# Designing an antibody Fv against a Flavobacteriaceae sorting domain

The most distinctive residue of this site was a lysine on one of the target's strands, contacted by both antibody chains and lying near a run of leucines. The target was a secretion system C-terminal sorting domain-containing protein from Flavobacteriaceae.

Target sequence: MKKGYFFFFTCIICLFFVQNTNAQKASTPIHHQQSIEGLSFYPNPVKSETGYITISSKLNSIKKIDIYNVLGKQLLTLKLKSKELNISNLKKGVYILKITENNVSETRKLIVL

Starting Fv: VH: QVQLQESGPGLVKPSETLSLTCTVSGFPVSLLDWHWVRQAPGKGLEWLGVIYPGGDTDYNTPFTSRLTISVDTSKNQFSLKLSSVTAADTAVYYCARNDLVEKSHWGQGTLVTVSS VL: EIVLTQSPDFQSVTPKEKVTITCRASQSVNDKLHWYQQKPDQSPKLLIKHISQLVSGIPSRFSGSGSGTDFTLTINSLEAEDAATYYCQQDSLNYWTFGQGTKLEIK

Predicted starting complex, target first:
Amino acid sequence: MKKGYFFFFTCIICLFFVQNTNAQKASTPIHHQQSIEGLSFYPNPVKSETGYITISSKLNSIKKIDIYNVLGKQLLTLKLKSKELNISNLKKGVYILKITENNVSETRKLIVL
Amino acid sequence: QVQLQESGPGLVKPSETLSLTCTVSGFPVSLLDWHWVRQAPGKGLEWLGVIYPGGDTDYNTPFTSRLTISVDTSKNQFSLKLSSVTAADTAVYYCARNDLVEKSHWGQGTLVTVSS
Amino acid sequence: EIVLTQSPDFQSVTPKEKVTITCRASQSVNDKLHWYQQKPDQSPKLLIKHISQLVSGIPSRFSGSGSGTDFTLTINSLEAEDAATYYCQQDSLNYWTFGQGTKLEIK
């Protein structure tokens, strides 16, 4: 939506860019719900002594990994080019992984035994 | 809290290999991605490359044939080697990381001069 | 490769005035646009992350805005200590790119 006269409109639309929408507006910069095609990771649950999990997707490109505890506190963020995520520093428990690949994000639960 | 400190020789002869080390404190070096950036005197910031958990790397295109970034987990360090240097490689070299949870972390920088 | 172009390259400014620095990306960077301040002989210091999020400890006179490809750093009521070079940076998954820098001087 980059049009020259939009100067009057630039003020806010960036909030979402989801465009549609306007979305809010717009609806259109709409807020698109996209998924990471073919996303999988294993083992889950994972035993602490295993120390890593494997994360893969159809694109299999670099992924940003954000790790949260169950209260929603972000514990860690990193970028991963290989398929193996080292979890040896995570204590036993339940975690939320947000995985971002090519600007698309998905959220998954990870259980460390 | 993560802290970064560059070390290495400040003077390197032309055609030789520039070698620098970044010591990481506060977190295991093998678990995060780490960057090298340089700045020639009076010039802007230039990204050199990154090393990821697992040891993979990406290098800025002009450096792909000369640059090596590696990790030494036993010393909690990551390193830069730049081969076949010329006077154009004279710069302050920084190790760095963006942390989305906290602020970004940069070492203090180390000047490397390439001169006969 | 994503290129970031800043404007202006240099600006001499009177204290207490408002300063605006722009950064244009050659393609969309979504929210991966950040601003750094660098004073002479110092490491770059992060001011603003993700377009508009002020980093803890940074004075509230600094702000960021923009979307898509066009981004702005604003210093409301310039202080003498703000004399520095300012860089925009993007951190897409594979690469960092910096703008060429904007040097601010105090008149």

Nothing here was measured: the structures were predicted, and every binding outcome was inferred from them. HC and LC mark the binder's heavy and light chains, and numbering is sequential along each chain.

## 1. HC D58S

According to the prediction, HC D58S made the binder much worse at holding the target. The CDR-H2 aspartate had formed a salt bridge with target K81, and with serine the Fv could not be placed reliably. The charge pair probably mattered in this particular background. The starting design was kept.

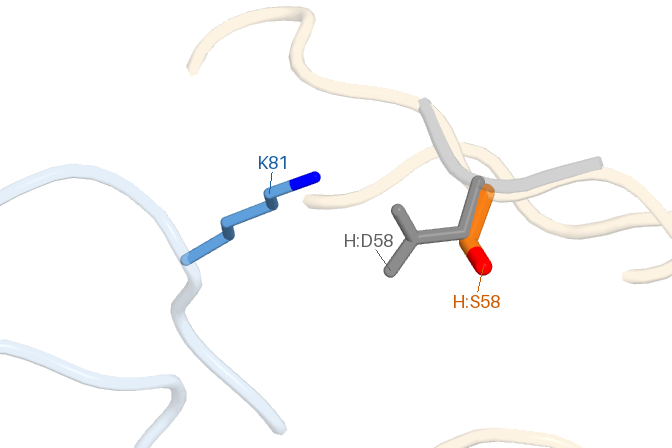
HC D58S laid onto the earlier design's pose, with the old side chain gray, the new one orange and target K81 blue. These views use one predicted model apiece and draw its polar contacts as dashes; a bond that most other predictions lack is treated as absent in the text.

## 2. LC N94E

Relative to the starting design, LC N94E was predicted to benefit binding. The CDR-L3 asparagine had rested against target I62, whereas glutamate only grazed it, and the backbone of HC T57 lost its hydrogen bond to target K81. These contacts did not explain the gain, though extra negative charge may have suited the lysine-rich site. The mutation was carried forward.

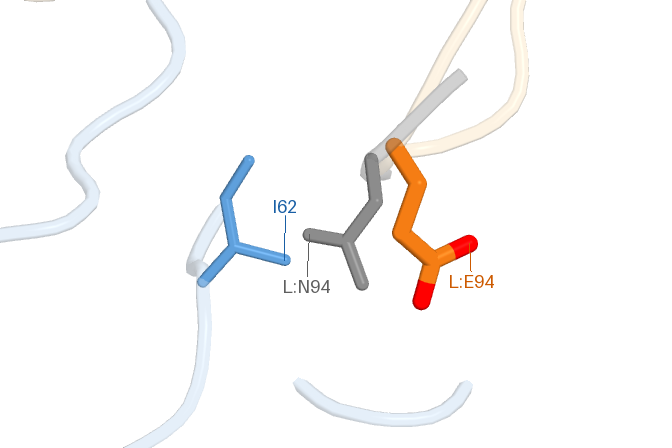
LC N94E beside target I62.

## 3. HC L31N and HC R97T

Introduced into the best design so far, HC L31N and HC R97T produced a large loss in predicted binding. HC L31 in CDR-H1 had lain against target N86 and N89, while HC R97 in CDR-H3 had hydrogen-bonded to the backbone of target T77. The mutant had no dependable pose, and either mutation could have been responsible.

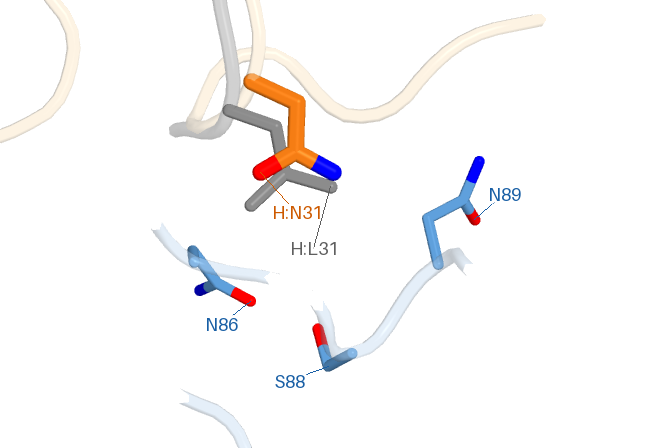
HC L31N laid onto the earlier design's pose, with target N86, S88 and N89.

## 4. HC D58S and LC K32E

HC D58S with LC K32E came out as a large probable improvement in modelled binding. In CDR-L1, LC K32 had sat near the like charge of target K64, and glutamate turned that into a salt bridge. HC S58 hydrogen-bonded to target K81, which also gained a salt bridge from LC E94 and regained its bond to the HC T57 backbone.

The charge reversal plausibly drove the gain, with LC E94 making the HC aspartate dispensable, but neither mutation was tested alone in this background. Both were carried forward.

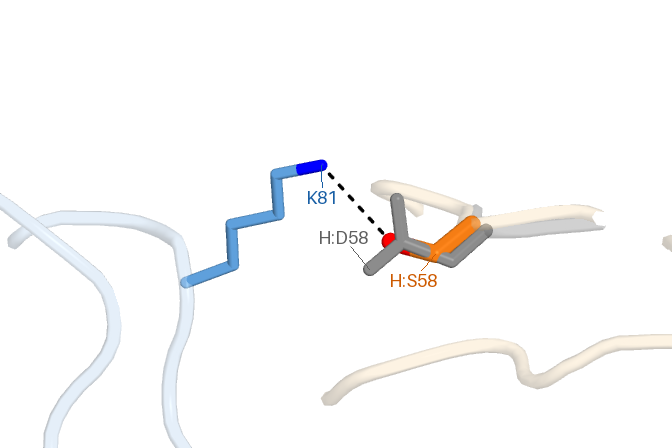
HC D58S beside target K81.

## 5. HC P53L and LC E94M

The prediction had HC P53L with LC E94M holding the target far less well. In CDR-H2, leucine touched target L80 as proline had. The CDR-L3 methionine stayed against target I62 but could not form the salt bridge to target K81, and the backbones of LC D91 and LC L93 lost their hydrogen bonds to target K79. Weaker engagement of these lysines was a likely cause, though the proline's rigidity may also have mattered.

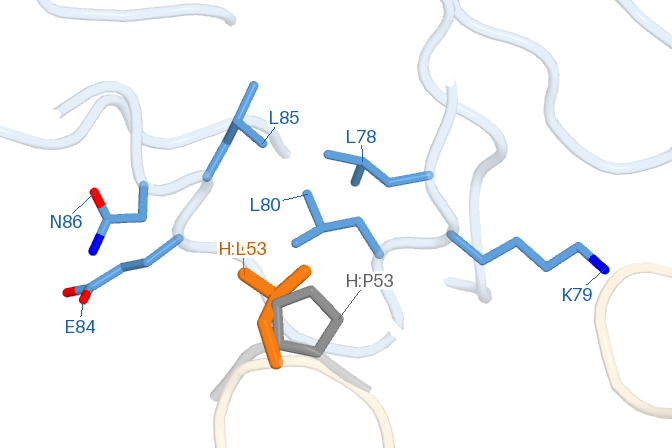
HC P53L with target L80 and its neighbours, including L78, K79 and N86.

## 6. HC L32Y and HC D99E

Compared with the best design so far, HC L32Y plus HC D99E was expected to be highly detrimental to binding. The CDR-H1 tyrosine kept leucine's contacts with target L76 and L78, but HC F27 came away from target L76. In CDR-H3, glutamate lost aspartate's faint contact with target T77. The bulkier ring may have crowded the leucine patch, although its effect was not isolated.

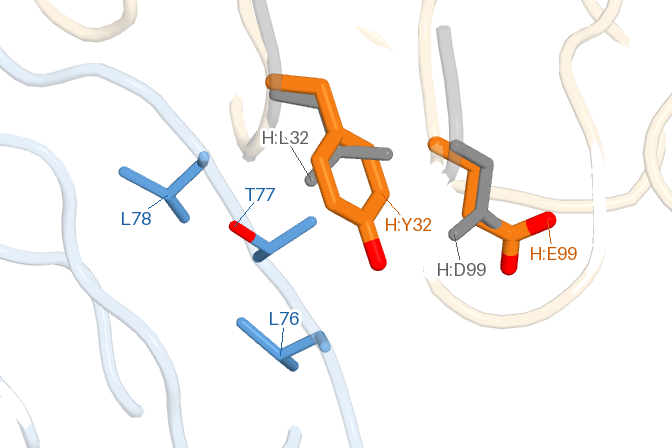
HC L32Y and HC D99E with target L76, T77 and L78.

## 7. HC D33Y

On its own, HC D33Y produced a steep loss in computed binding. This CDR-H1 aspartate had nestled against target K79 and hydrogen-bonded to its backbone, and tyrosine left no convincing bound arrangement. A short carboxylate is a good partner for a backbone NH, and a large ring presumably could not reproduce that fit.

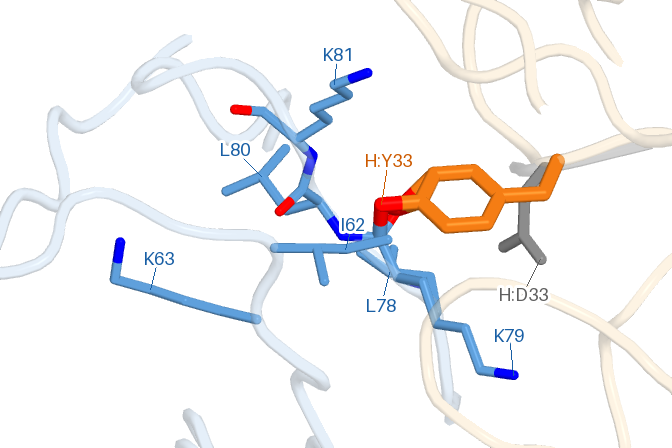
HC D33Y with target I62, K63 and L78 through K81.

## 8. HC L100Y

For predicted binding, HC L100Y was a probable wash. Leucine and tyrosine alike only brushed target T77, so this CDR-H3 side chain seemed to contribute little to the interface. Leucine was kept.

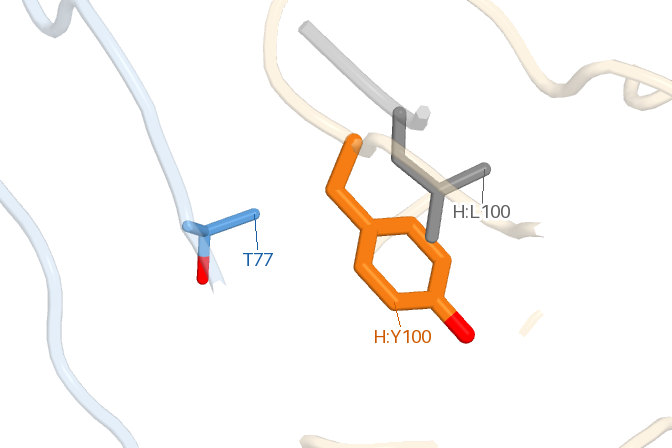
HC L100Y beside target T77.

## 9. HC D33I and HC V101L

As modelled, HC D33I with HC V101L made the binder much worse at holding the target. HC D33 had bonded to the target K79 backbone, and HC V101 in CDR-H3 had covered target Q74, L76 and T77. No trustworthy pose emerged for the mutant. Isoleucine's side chain cannot hydrogen-bond, which made it the likelier culprit given mutant 7, but the larger leucine could have contributed.

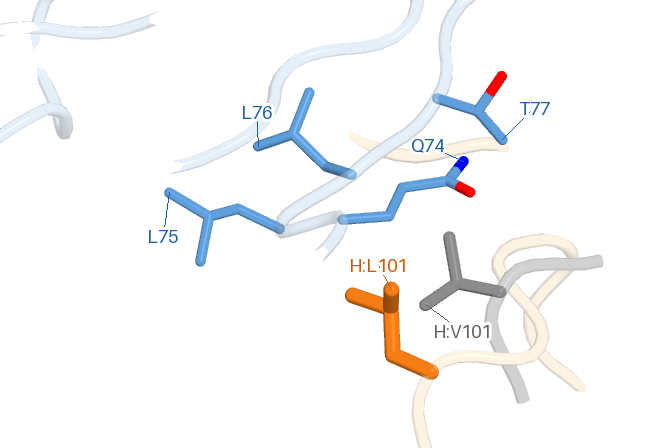
HC V101L with target Q74, L75, L76 and T77.

## 10. LC N30S and LC D31S

LC N30S with LC D31S was predicted to be neutral for binding. In CDR-L1, LC S30 barely reached target N103, to which asparagine had hydrogen-bonded, and LC position 31 made no lasting contact before or after. The salt bridge from LC D91 to target K79 also disappeared, suggesting that neither interaction was essential. The pair was not adopted.

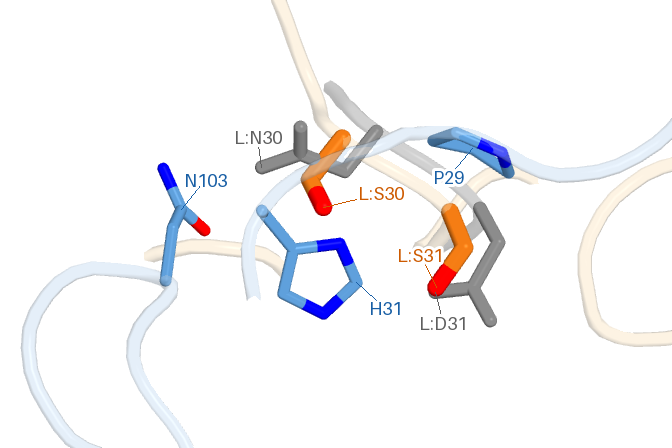
LC N30S and LC D31S with target P29, H31 and N103.

## 11. LC N30F

Placed in the best design so far, LC N30F produced no net change in modelled binding. Phenylalanine still leaned on target N103 but gave up the hydrogen bond. Since serine had also been tolerated, this position appeared permissive. Asparagine stayed.

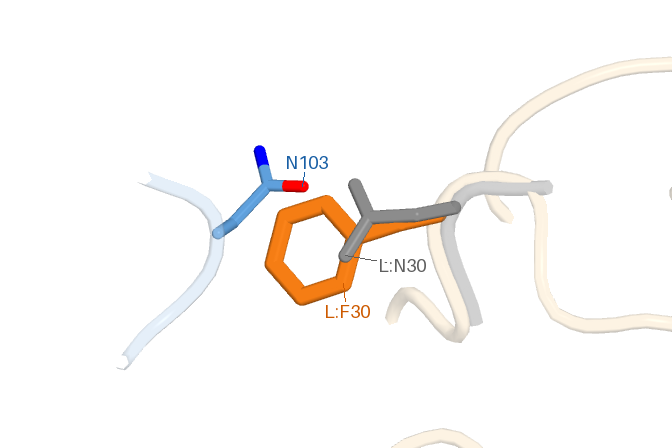
LC N30F beside target N103.

## 12. LC S92T

The computed verdict on LC S92T was a probable wash. Both side chains only skimmed target K79 from CDR-L3, so the extra methyl apparently found nothing useful to do. LC N30 lost its packing against target N103 at no evident cost, and serine was kept.

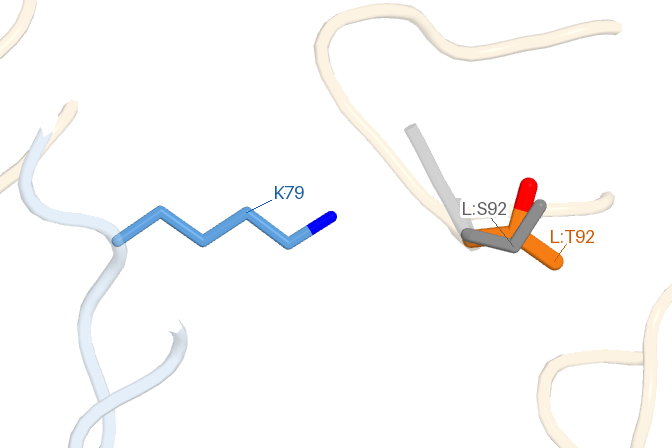
LC S92T beside target K79.

## 13. HC L32Y and HC V101N

According to the prediction, HC L32Y with HC V101N greatly weakened the binder's hold. Tyrosine contacted target T77 and L78 and bonded to the T77 backbone, but it left target L76, and HC R97 lost its own bond to that backbone. Asparagine made only glancing contact with target Q74, L75 and L76, in place of valine's close packing. The new hydrogen bond apparently could not offset poorer nonpolar coverage of target L76.

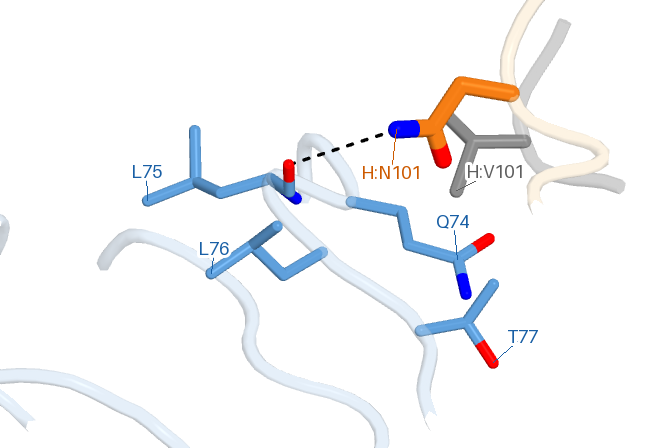
HC V101N with target Q74, L75, L76 and T77.

## 14. HC P28L and HC L32I

Relative to the best design so far, HC P28L plus HC L32I was likely neutral for modelled binding. In CDR-H1, HC position 28 traded a marginal contact with target N89 for one with target S88. Isoleucine preserved the packing on target L76 and L78, suggesting that a similarly sized aliphatic residue sufficed. HC S30 gained a hydrogen bond to target N86, while HC R97 lost its bond to target T77. Neither mutation was kept.

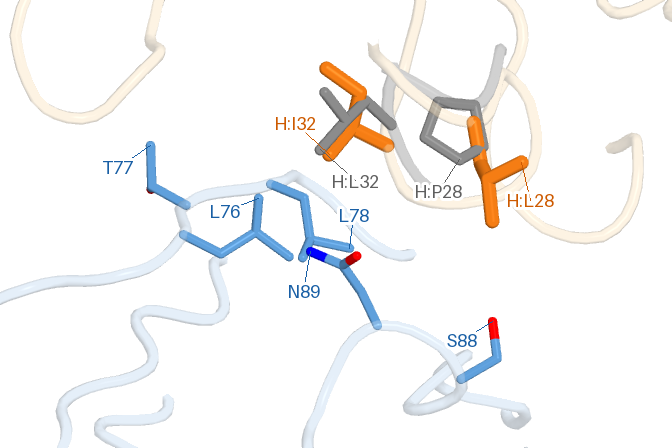
HC L32I and HC P28L with target L76, T77, L78, S88 and N89.

## 15. HC F27D and HC L32Y

Together, HC F27D and HC L32Y produced a large drop in predicted binding. The CDR-H1 phenylalanine had covered target L76 and N89, whereas aspartate found no stable partner. Tyrosine scarcely touched target L76 and T77, and HC R97 lost its bond to the target T77 backbone. Stripping hydrophobic cover from the leucine patch was the likely problem, though the blame could not be divided.

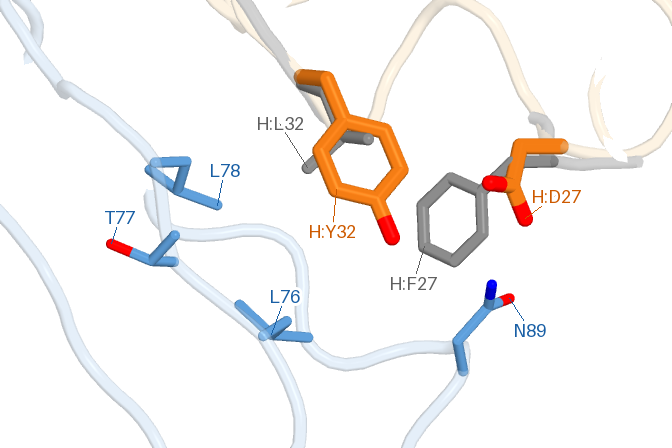
HC L32Y and HC F27D with target L76, T77, L78 and N89.

## 16. HC Y52W and HC S58E

HC Y52W with HC S58E was a probable impairment of computed binding, and a large one. In CDR-H2, tryptophan met target I62, K79 and K81 as tyrosine had, and glutamate replaced serine's hydrogen bond to target K81 with a salt bridge. However, HC D33 stopped packing against target K79, and target K81 lost both its HC D56 contact and its HC T57 backbone bond. One or both larger side chains may have disturbed their neighbours' fit.

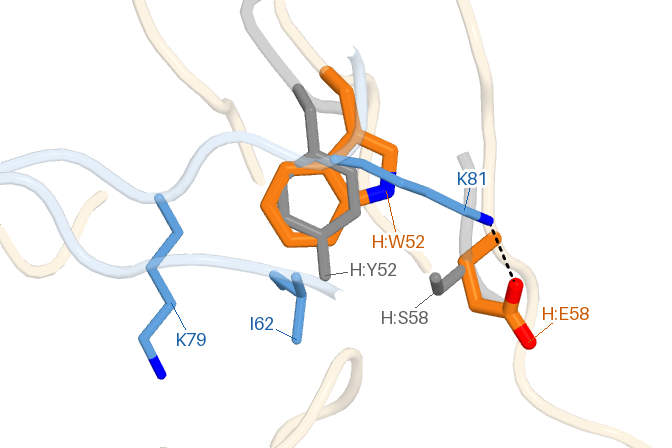
HC Y52W and HC S58E with target I62, K79 and K81.

## 17. HC D33W and LC E32D

In the prediction, HC D33W with LC E32D left the binder far worse at holding the target. The original residues had supplied a hydrogen bond to the target K79 backbone and a salt bridge to target K64, respectively, and the mutant could not be positioned with confidence. Mutant 7 pointed toward tryptophan as the cause, leaving the effect of the shorter LC acid unknown.

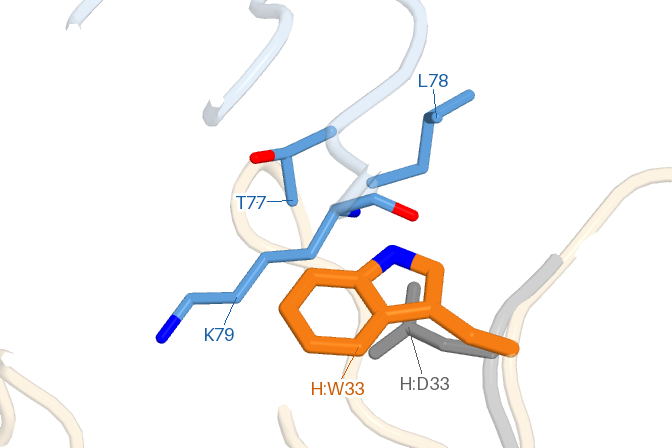
HC D33W laid onto the earlier design's pose, with target T77, L78 and K79.

## The final design

Mutant 4 was the best overall. It carried HC D58S, LC K32E and LC N94E, and was predicted to bind far better than the starting Fv.

Final Fv: VH: QVQLQESGPGLVKPSETLSLTCTVSGFPVSLLDWHWVRQAPGKGLEWLGVIYPGGDTSYNTPFTSRLTISVDTSKNQFSLKLSSVTAADTAVYYCARNDLVEKSHWGQGTLVTVSS VL: EIVLTQSPDFQSVTPKEKVTITCRASQSVNDELHWYQQKPDQSPKLLIKHISQLVSGIPSRFSGSGSGTDFTLTINSLEAEDAATYYCQQDSLEYWTFGQGTKLEIK

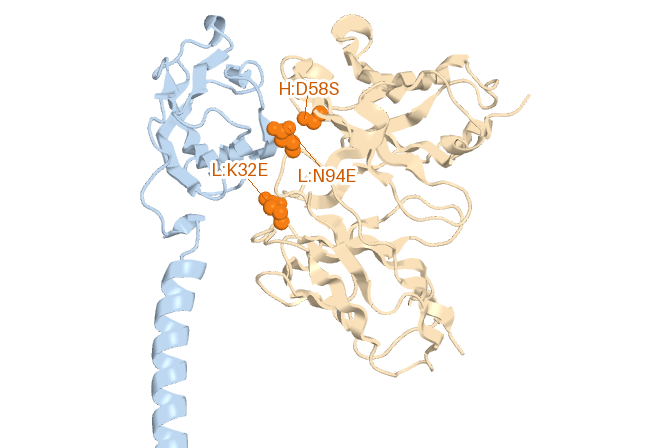
The whole final complex, with the target pale blue, the binder pale orange and the side chains from HC D58S, LC K32E and LC N94E as orange spheres.

## What this target wanted from a binder

The predictions favored well-placed acids facing the target's lysines: LC E32 for target K64 and LC E94 for target K81. With those present, a small polar serine served at HC position 58, alongside the aromatic HC Y52. They also favored the short aspartate HC D33 against the target K79 backbone, since every mutant replacing it fared much worse, though only bulkier, less polar residues were tried.

Around target L76 and L78, the models preferred nonpolar cover from aromatic HC F27, leucine or isoleucine at HC position 32, and compact HC V101. HC positions 28 and 100 and LC positions 30, 31 and 92 tolerated the changes tried but offered no gain.

The predictions argued against a positive charge facing target K64 and against leaving target K81 without a salt bridge. With less certainty, because these mutations came in pairs, they also disfavored tyrosine at HC position 32, polar replacements over the leucine patch and larger side chains in CDR-H2.